User: The target is a DUF1801 domain-containing protein from Arthrobacter.

Target sequence: MRDLHHPFKEVIGVLRSEILSLDPGITEQIKWKAPSFGFAGADRVTLNLRPTDRLQIVLHRGAKTRDDVVGFQFVDEAGLVQWLAPDRGTVSFTSADDAERKRGEFLRLVDRWMRV

Starting minibinder: SEEEVEDKLETLLMIAAKRGASGSDVEFLRRWARRNGVSEERVERAARELMEDYPDMREVLERILRKLRQ

Model: All structures and binding changes here are computed, not measured, and reflect how a predictive model rates each variant's interface.

User: The first step gives the binder tyrosine in place of Asp7, leucine in place of Arg19 and tyrosine in place of Phe28. On the target, Asp7 pairs with Arg54, Arg19 hydrogen-bonds to the Gly62 backbone, and Phe28 touches Ala85. Is predicted binding poorer than for the starting design, our reference?

Model: Yes, far poorer. The variant cannot be placed reliably on the target, so the cause is unclear.

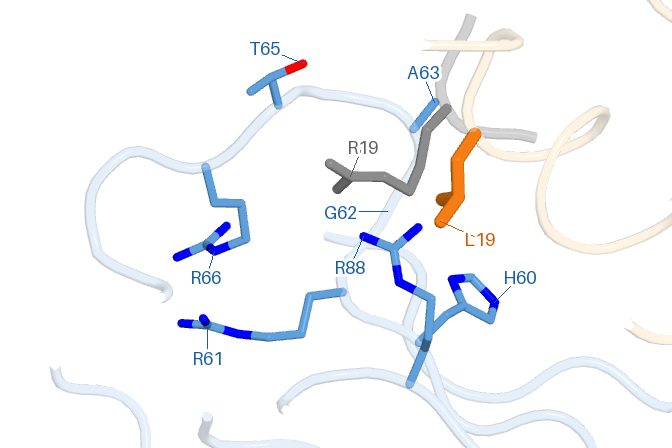
Leucine (orange) in place of Arg19 (gray), with target residues including Gly62, Ala63 and Arg88 in blue. These views use one predicted model apiece and draw its polar contacts as dashes; the text counts only contacts that most of the models share.

User: Next come isoleucine in place of Arg19 and valine in place of Tyr54, whose ring lies against target Trp32, Lys33 and Arg50. What happens to binding?

Model: It is predicted to become much weaker. Ile19 touches target Gly62 without a hydrogen bond, and Val54 reaches only Trp32. Either loss could matter.

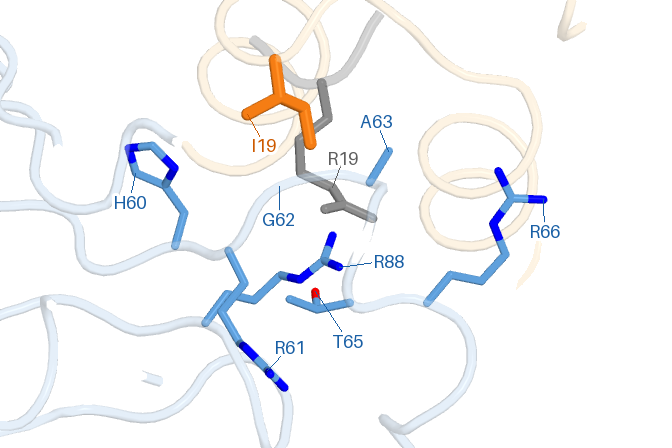
Isoleucine in place of Arg19, near target Gly62 and Ala63.

User: Take valine in place of Tyr54 again, with lysine in place of Leu12 and glutamate in place of Phe28, which touch target Leu84 and Ala85 respectively. Is binding less or more avid?

Model: Far less avid in the prediction, with no dependable placement. Putting charges against nonpolar target residues may contribute.

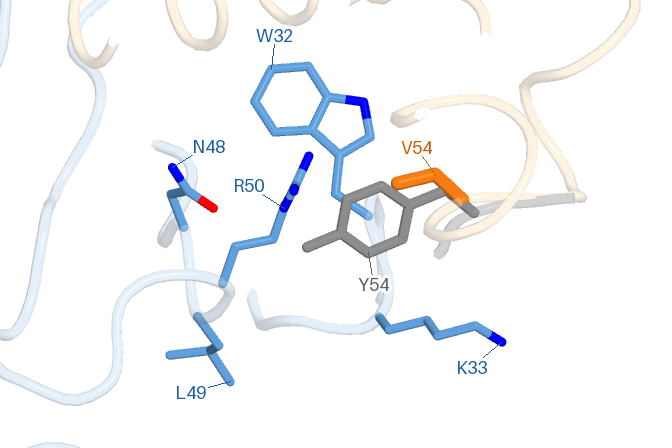
Valine in place of Tyr54, overlaid on the earlier design's pose, near target Trp32, Lys33 and Arg50.

User: Now aspartate in place of Glu10, which pairs with target Arg50, and histidine in place of Lys18, which bonds to target Ser36 and Asp43. Does this bind less well?

Model: Yes, predicted binding falls. Asp10 keeps the salt bridge but fits less closely against Arg50, while His18 touches Asp43 without either of lysine's bonds. Their effects cannot be separated here.

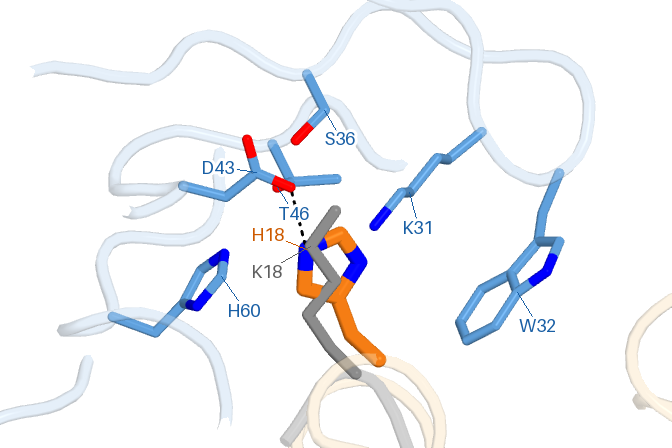
Histidine in place of Lys18, near target Ser36, Asp43 and His60.

User: What follows from histidine in place of Asp7, the partner of target Arg54, and aspartate in place of Tyr54, beside target Trp32, Lys33 and Arg50?

Model: Modelled binding weakens. His7 only grazes target Arg54 and Gln56. Asp54 hydrogen-bonds to the Trp32 backbone but leaves Lys33 and Arg50, so it may be a poor substitute for a broad ring.

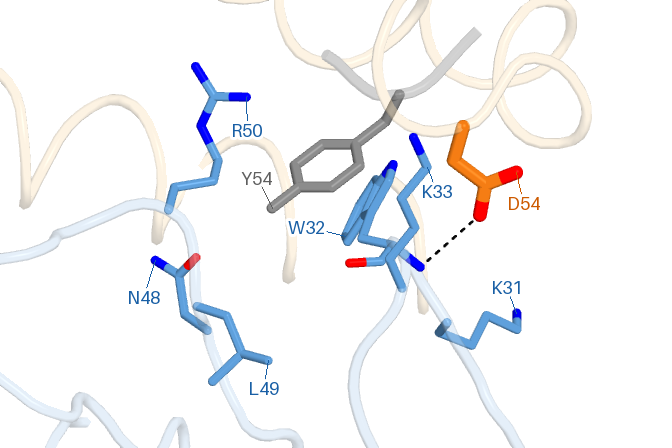
Aspartate in place of Tyr54, near target Trp32, Lys33 and Arg50.

User: Consider asparagine in place of Asp7, again the partner of target Arg54, and glutamate in place of Ser24, which has no lasting contact. Less or more avid?

Model: More avid, by prediction, and this becomes the reference. Asn7 trades the salt bridge for a hydrogen bond to target Gln56, and binder Thr11 gains contact with target Val58. Glu24 finds no steady partner, so the amide is the likelier cause, though it is not tested alone.

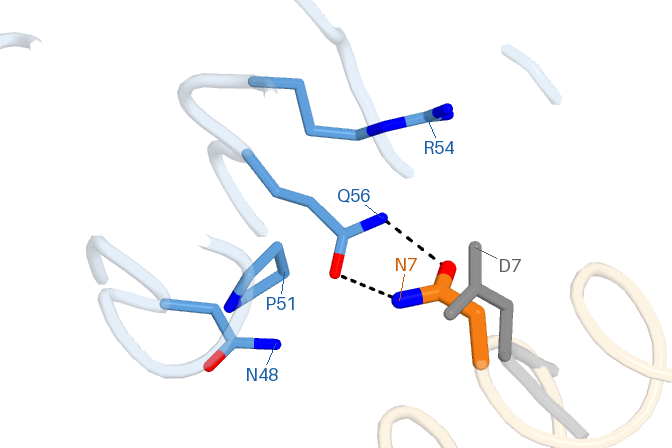
Asparagine in place of Asp7, near target Arg54 and Gln56.

User: Next are glycine in place of Phe28, aspartate in place of Glu49 and histidine in place of Tyr54. The old residues respectively touch target Ala85, graze Arg50 and cover the Trp32 patch. Is binding poorer?

Model: Yes, far poorer in the model, which finds no convincing arrangement. Glycine may destabilize the binder's second helix, but the shrunken ring at 54 is also suspect.

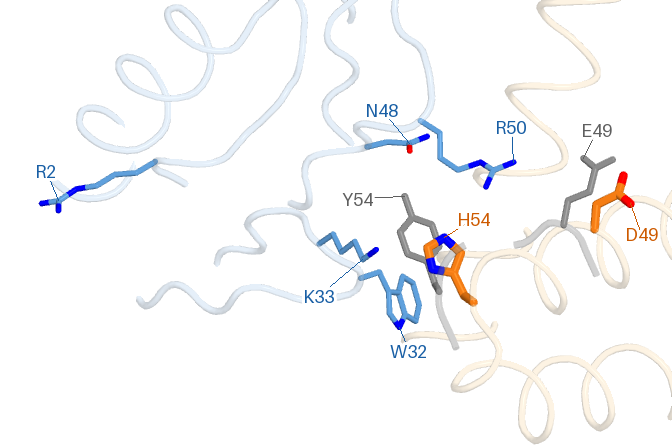
Histidine in place of Tyr54 and aspartate in place of Glu49, near target Trp32, Lys33 and Arg50.

User: What is the effect of histidine in place of Glu10, which pairs with target Arg50, and glutamate in place of Arg19, which bonds to the target backbone at Arg61 and Gly62?

Model: Computed binding becomes much weaker. His10 hydrogen-bonds to Arg50 but loses the charge pairing. Glu19 bonds to target His60 and Gly62, while binder Asn7 lets go of Gln56. The new hydrogen bonds apparently do not compensate.

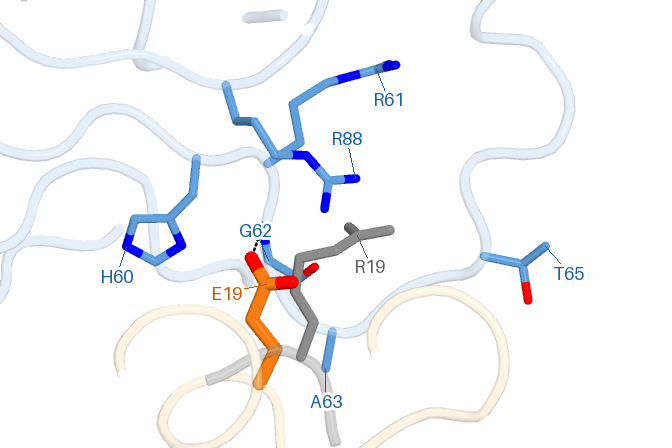
Glutamate in place of Arg19, near target His60, Arg61 and Gly62.

User: And tyrosine in place of Glu49, at the edge of target Arg50, with tryptophan in place of Tyr54, against target Trp32, Lys33 and Arg50? Less or more avid?

Model: Less avid, as modelled. Tyr49 remains peripheral, and Trp54 keeps tyrosine's partners while adding a hydrogen bond to the Trp32 backbone. Binder Thr11 leaves target Thr90, but the contacts offer no clear explanation.

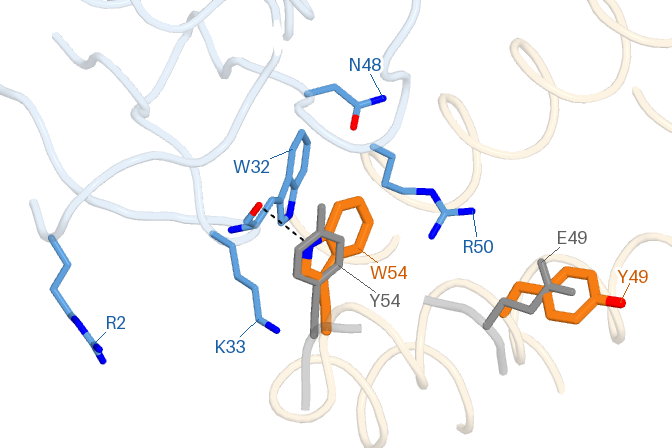
Tryptophan in place of Tyr54 and tyrosine in place of Glu49, near target Trp32, Lys33 and Arg50.

User: Now isoleucine in place of Lys8, which rests on target Leu84, and aspartate in place of Arg19, on the target's Arg61–Ala63 loop. Does this bind less well?

Model: Yes, much less well in the prediction. Ile8 still meets Leu84, while Asp19 bonds to the Ala63 backbone instead of Arg61 and Gly62. Every variant lacking Arg19 has fared badly, suggesting that its reach and hydrogen-bond donors suit this loop, although other substitutions always accompany its loss.

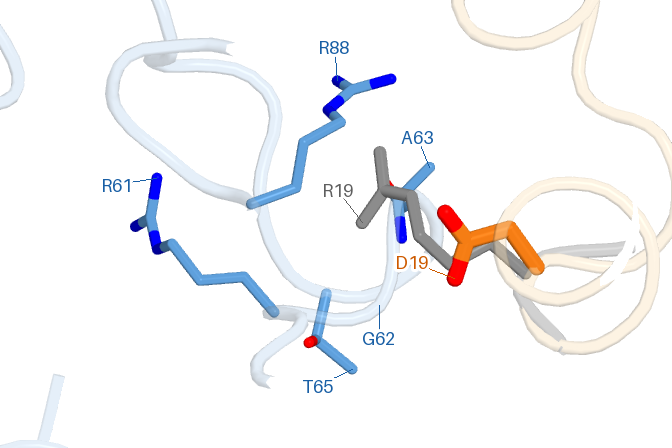
Aspartate in place of Arg19, near target Arg61, Gly62 and Ala63.

User: What comes of glutamine in place of Asn7, which bonds to target Gln56, and lysine in place of Glu49, which brushes target Arg50?

Model: Binding is expected to weaken sharply. Gln7 bonds to both Arg54 and Gln56 of the target, so lost contacts do not explain it. Lys49 puts a positive charge near Arg50, which may repel it.

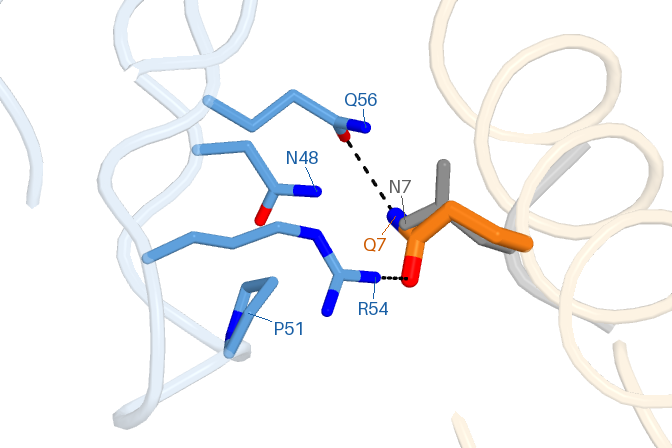
Glutamine in place of Asn7, near target Arg54 and Gln56.

User: Take methionine in place of Glu10, the partner of target Arg50, and isoleucine in place of Leu12, against target Leu84. Less or more avid?

Model: Far less avid, the model predicts. Ile12 retains Leu84, but Met10 touches Arg50 without a salt bridge, and the binder's Asn7 and Leu50 lose their partners. As with histidine, removing the acid at 10 is a plausible cause.

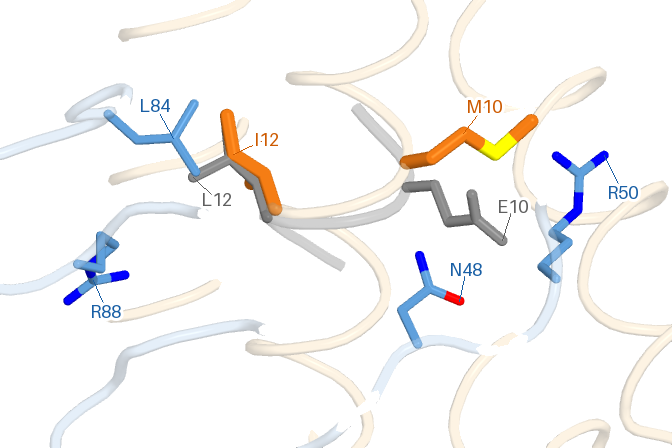
Isoleucine in place of Leu12 and methionine in place of Glu10, near target Leu84 and Arg50.

User: Next, phenylalanine in place of Ile15, nestled among target Val58, His60 and Arg88, and valine in place of Phe28, beside target Ala85. Is binding poorer?

Model: Yes, predicted binding is far poorer, and the binder's position becomes uncertain. A ring may be too bulky for the space Ile15 fills.

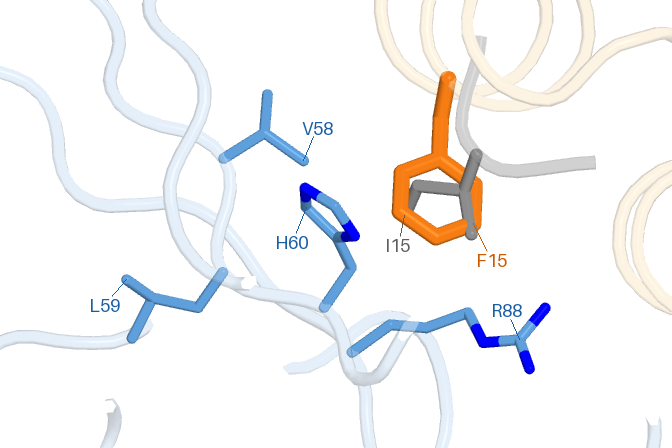
Phenylalanine in place of Ile15, near target Val58, His60 and Arg88.

User: What about phenylalanine in place of Glu4 and glutamine in place of Ala17, which only skim target Gln82 and Trp32 respectively?

Model: Predicted binding is about unchanged, and the reference stays. Phe4 grazes target Arg54 and Gln17 grazes Trp32, so both probably sit too far out to matter much.

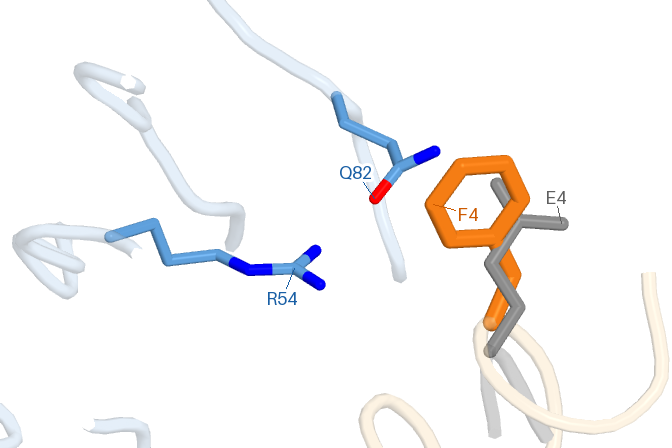
Phenylalanine in place of Glu4, near target Arg54 and Gln82.

User: Now aspartate in place of Glu3, which has no regular partner, and glutamate in place of Tyr54, on the target's Trp32 patch. Less or more avid?

Model: Much less avid by computation, with no trustworthy placement. Since position 3 lies outside the interface, losing Tyr54 is the likelier cause.

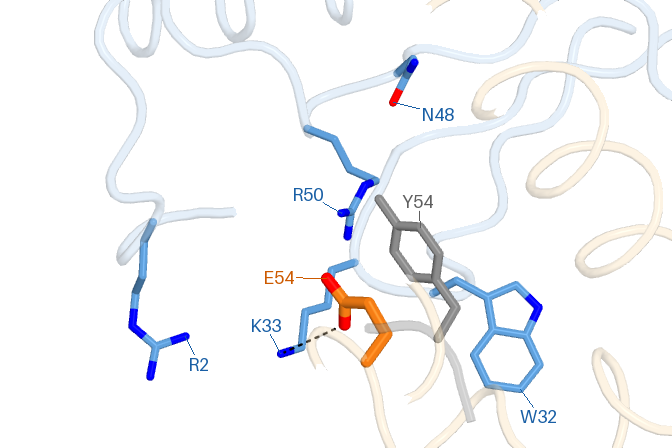
Glutamate in place of Tyr54, near target Trp32, Lys33 and Arg50.

User: Suppose we combine histidine in place of Lys18, which bonds to target Ser36 and Asp43, with valine in place of Phe28, on target Ala85. Does this bind less well?

Model: No, it is predicted to bind better, and becomes the reference. His18 hydrogen-bonds to Asp43 and touches target Lys31 and His60. Val28 meets target Val69 and Arg88, and binder Leu12 also reaches Arg88, perhaps because the smaller side chain lets the binder settle differently. Both substitutions appeared in losing variants earlier, so their company seems to matter.

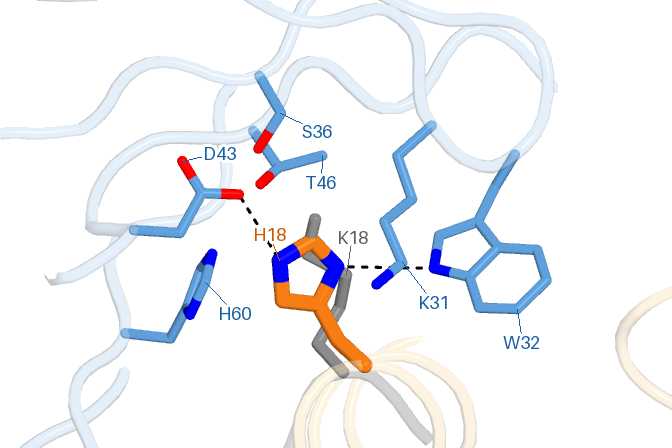
Histidine in place of Lys18, near target Lys31, Asp43 and His60.

User: What results from aspartate in place of Glu10, paired with target Arg50, and glutamate in place of Asp56, at the fringe of target Trp32?

Model: Modelled binding weakens. Asp10 keeps the salt bridge and Glu56 skims target Lys33, so the local contacts explain little. Elsewhere, binder Glu24 loses contacts that it makes with target Ala63 and Arg66 in the current reference.

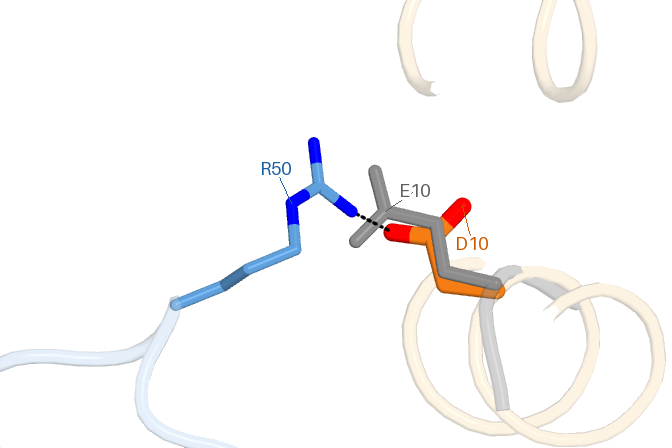
Aspartate in place of Glu10, beside target Arg50.

User: And glutamine in place of Glu6, which has no stable contact, with alanine in place of Lys8, lying along target Gln82 and Leu84? Less or more avid?

Model: Less avid, as predicted. Gln6 still has no partner, and Ala8 scarcely reaches Leu84. Lysine's long carbon chain probably covers a surface that alanine cannot.

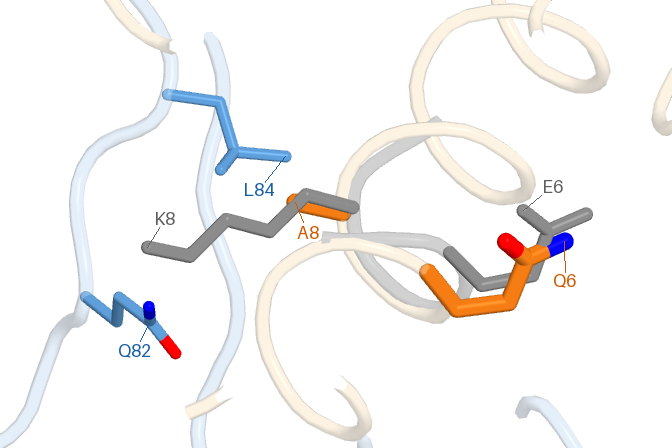
Alanine in place of Lys8 and glutamine in place of Glu6, near target Gln82 and Leu84.

User: Take aspartate in place of Glu10 and glutamate in place of Asp56 again, by target Arg50 and Trp32, adding valine in place of Thr11, which touches target Val58 and Leu84. Is binding poorer than the reference's?

Model: No, predicted binding improves, and all three carry forward. Asp10 keeps its salt bridge, Glu56 has no lasting contact, and Val11 meets target Val58, Leu84 and Thr90. The other two substitutions lost ground without it, so valine earns the credit. Swapping a hydroxyl for a methyl probably suits this largely nonpolar patch.

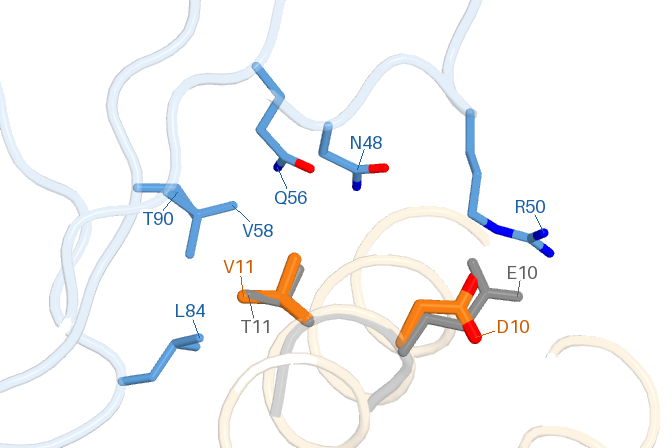
Valine in place of Thr11 and aspartate in place of Glu10, near target Val58, Leu84, Thr90 and Arg50.

User: Which design is best overall?

Model: That one, with a confidently modelled interface and far better predicted binding than the start. It carries Asn7, Asp10, Val11, His18, Glu24, Val28 and Glu56.

Its sequence: SEEEVENKLDVLLMIAAHRGASGEDVEVLRRWARRNGVSEERVERAARELMEDYPEMREVLERILRKLRQ

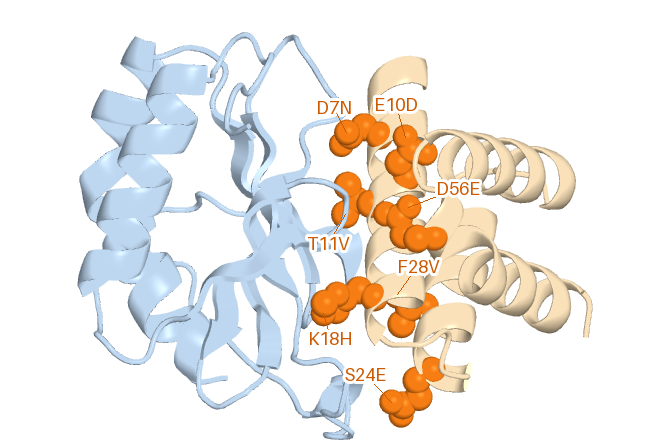
The final complex, with the target pale blue, the binder pale orange and the side chains changed from the start as orange spheres.

User: What does this target want from a binder?

Model: The predictions favor a first helix that lays compact nonpolar side chains on the target's strands: Val11 against Val58, Leu84 and Thr90, Leu12 against Leu84 and Arg88, and Ile15 against Val58, His60 and Arg88. Around these, they favor binder Asn7 bonding to target Gln56, a long Lys8 over Leu84, an acid at 10 for Arg50, and Arg19 for the Gly62 loop. Binder Tyr54 covers target Trp32, Lys33 and Arg50, and His18 and Val28 do well together.

Untested positions also contribute in the model: binder Met14 and Met57 touch target Trp32, while binder Asp25 and Asp53 pair with target Arg88 and Arg50 respectively.

The predictions argue against replacing the binder's Arg19 or Tyr54, removing the acid at 10, trimming Lys8 to alanine, enlarging Ile15 or putting a positive charge at 49. Each of these cautions rests on combined substitutions, so it is less certain than the case for Val11.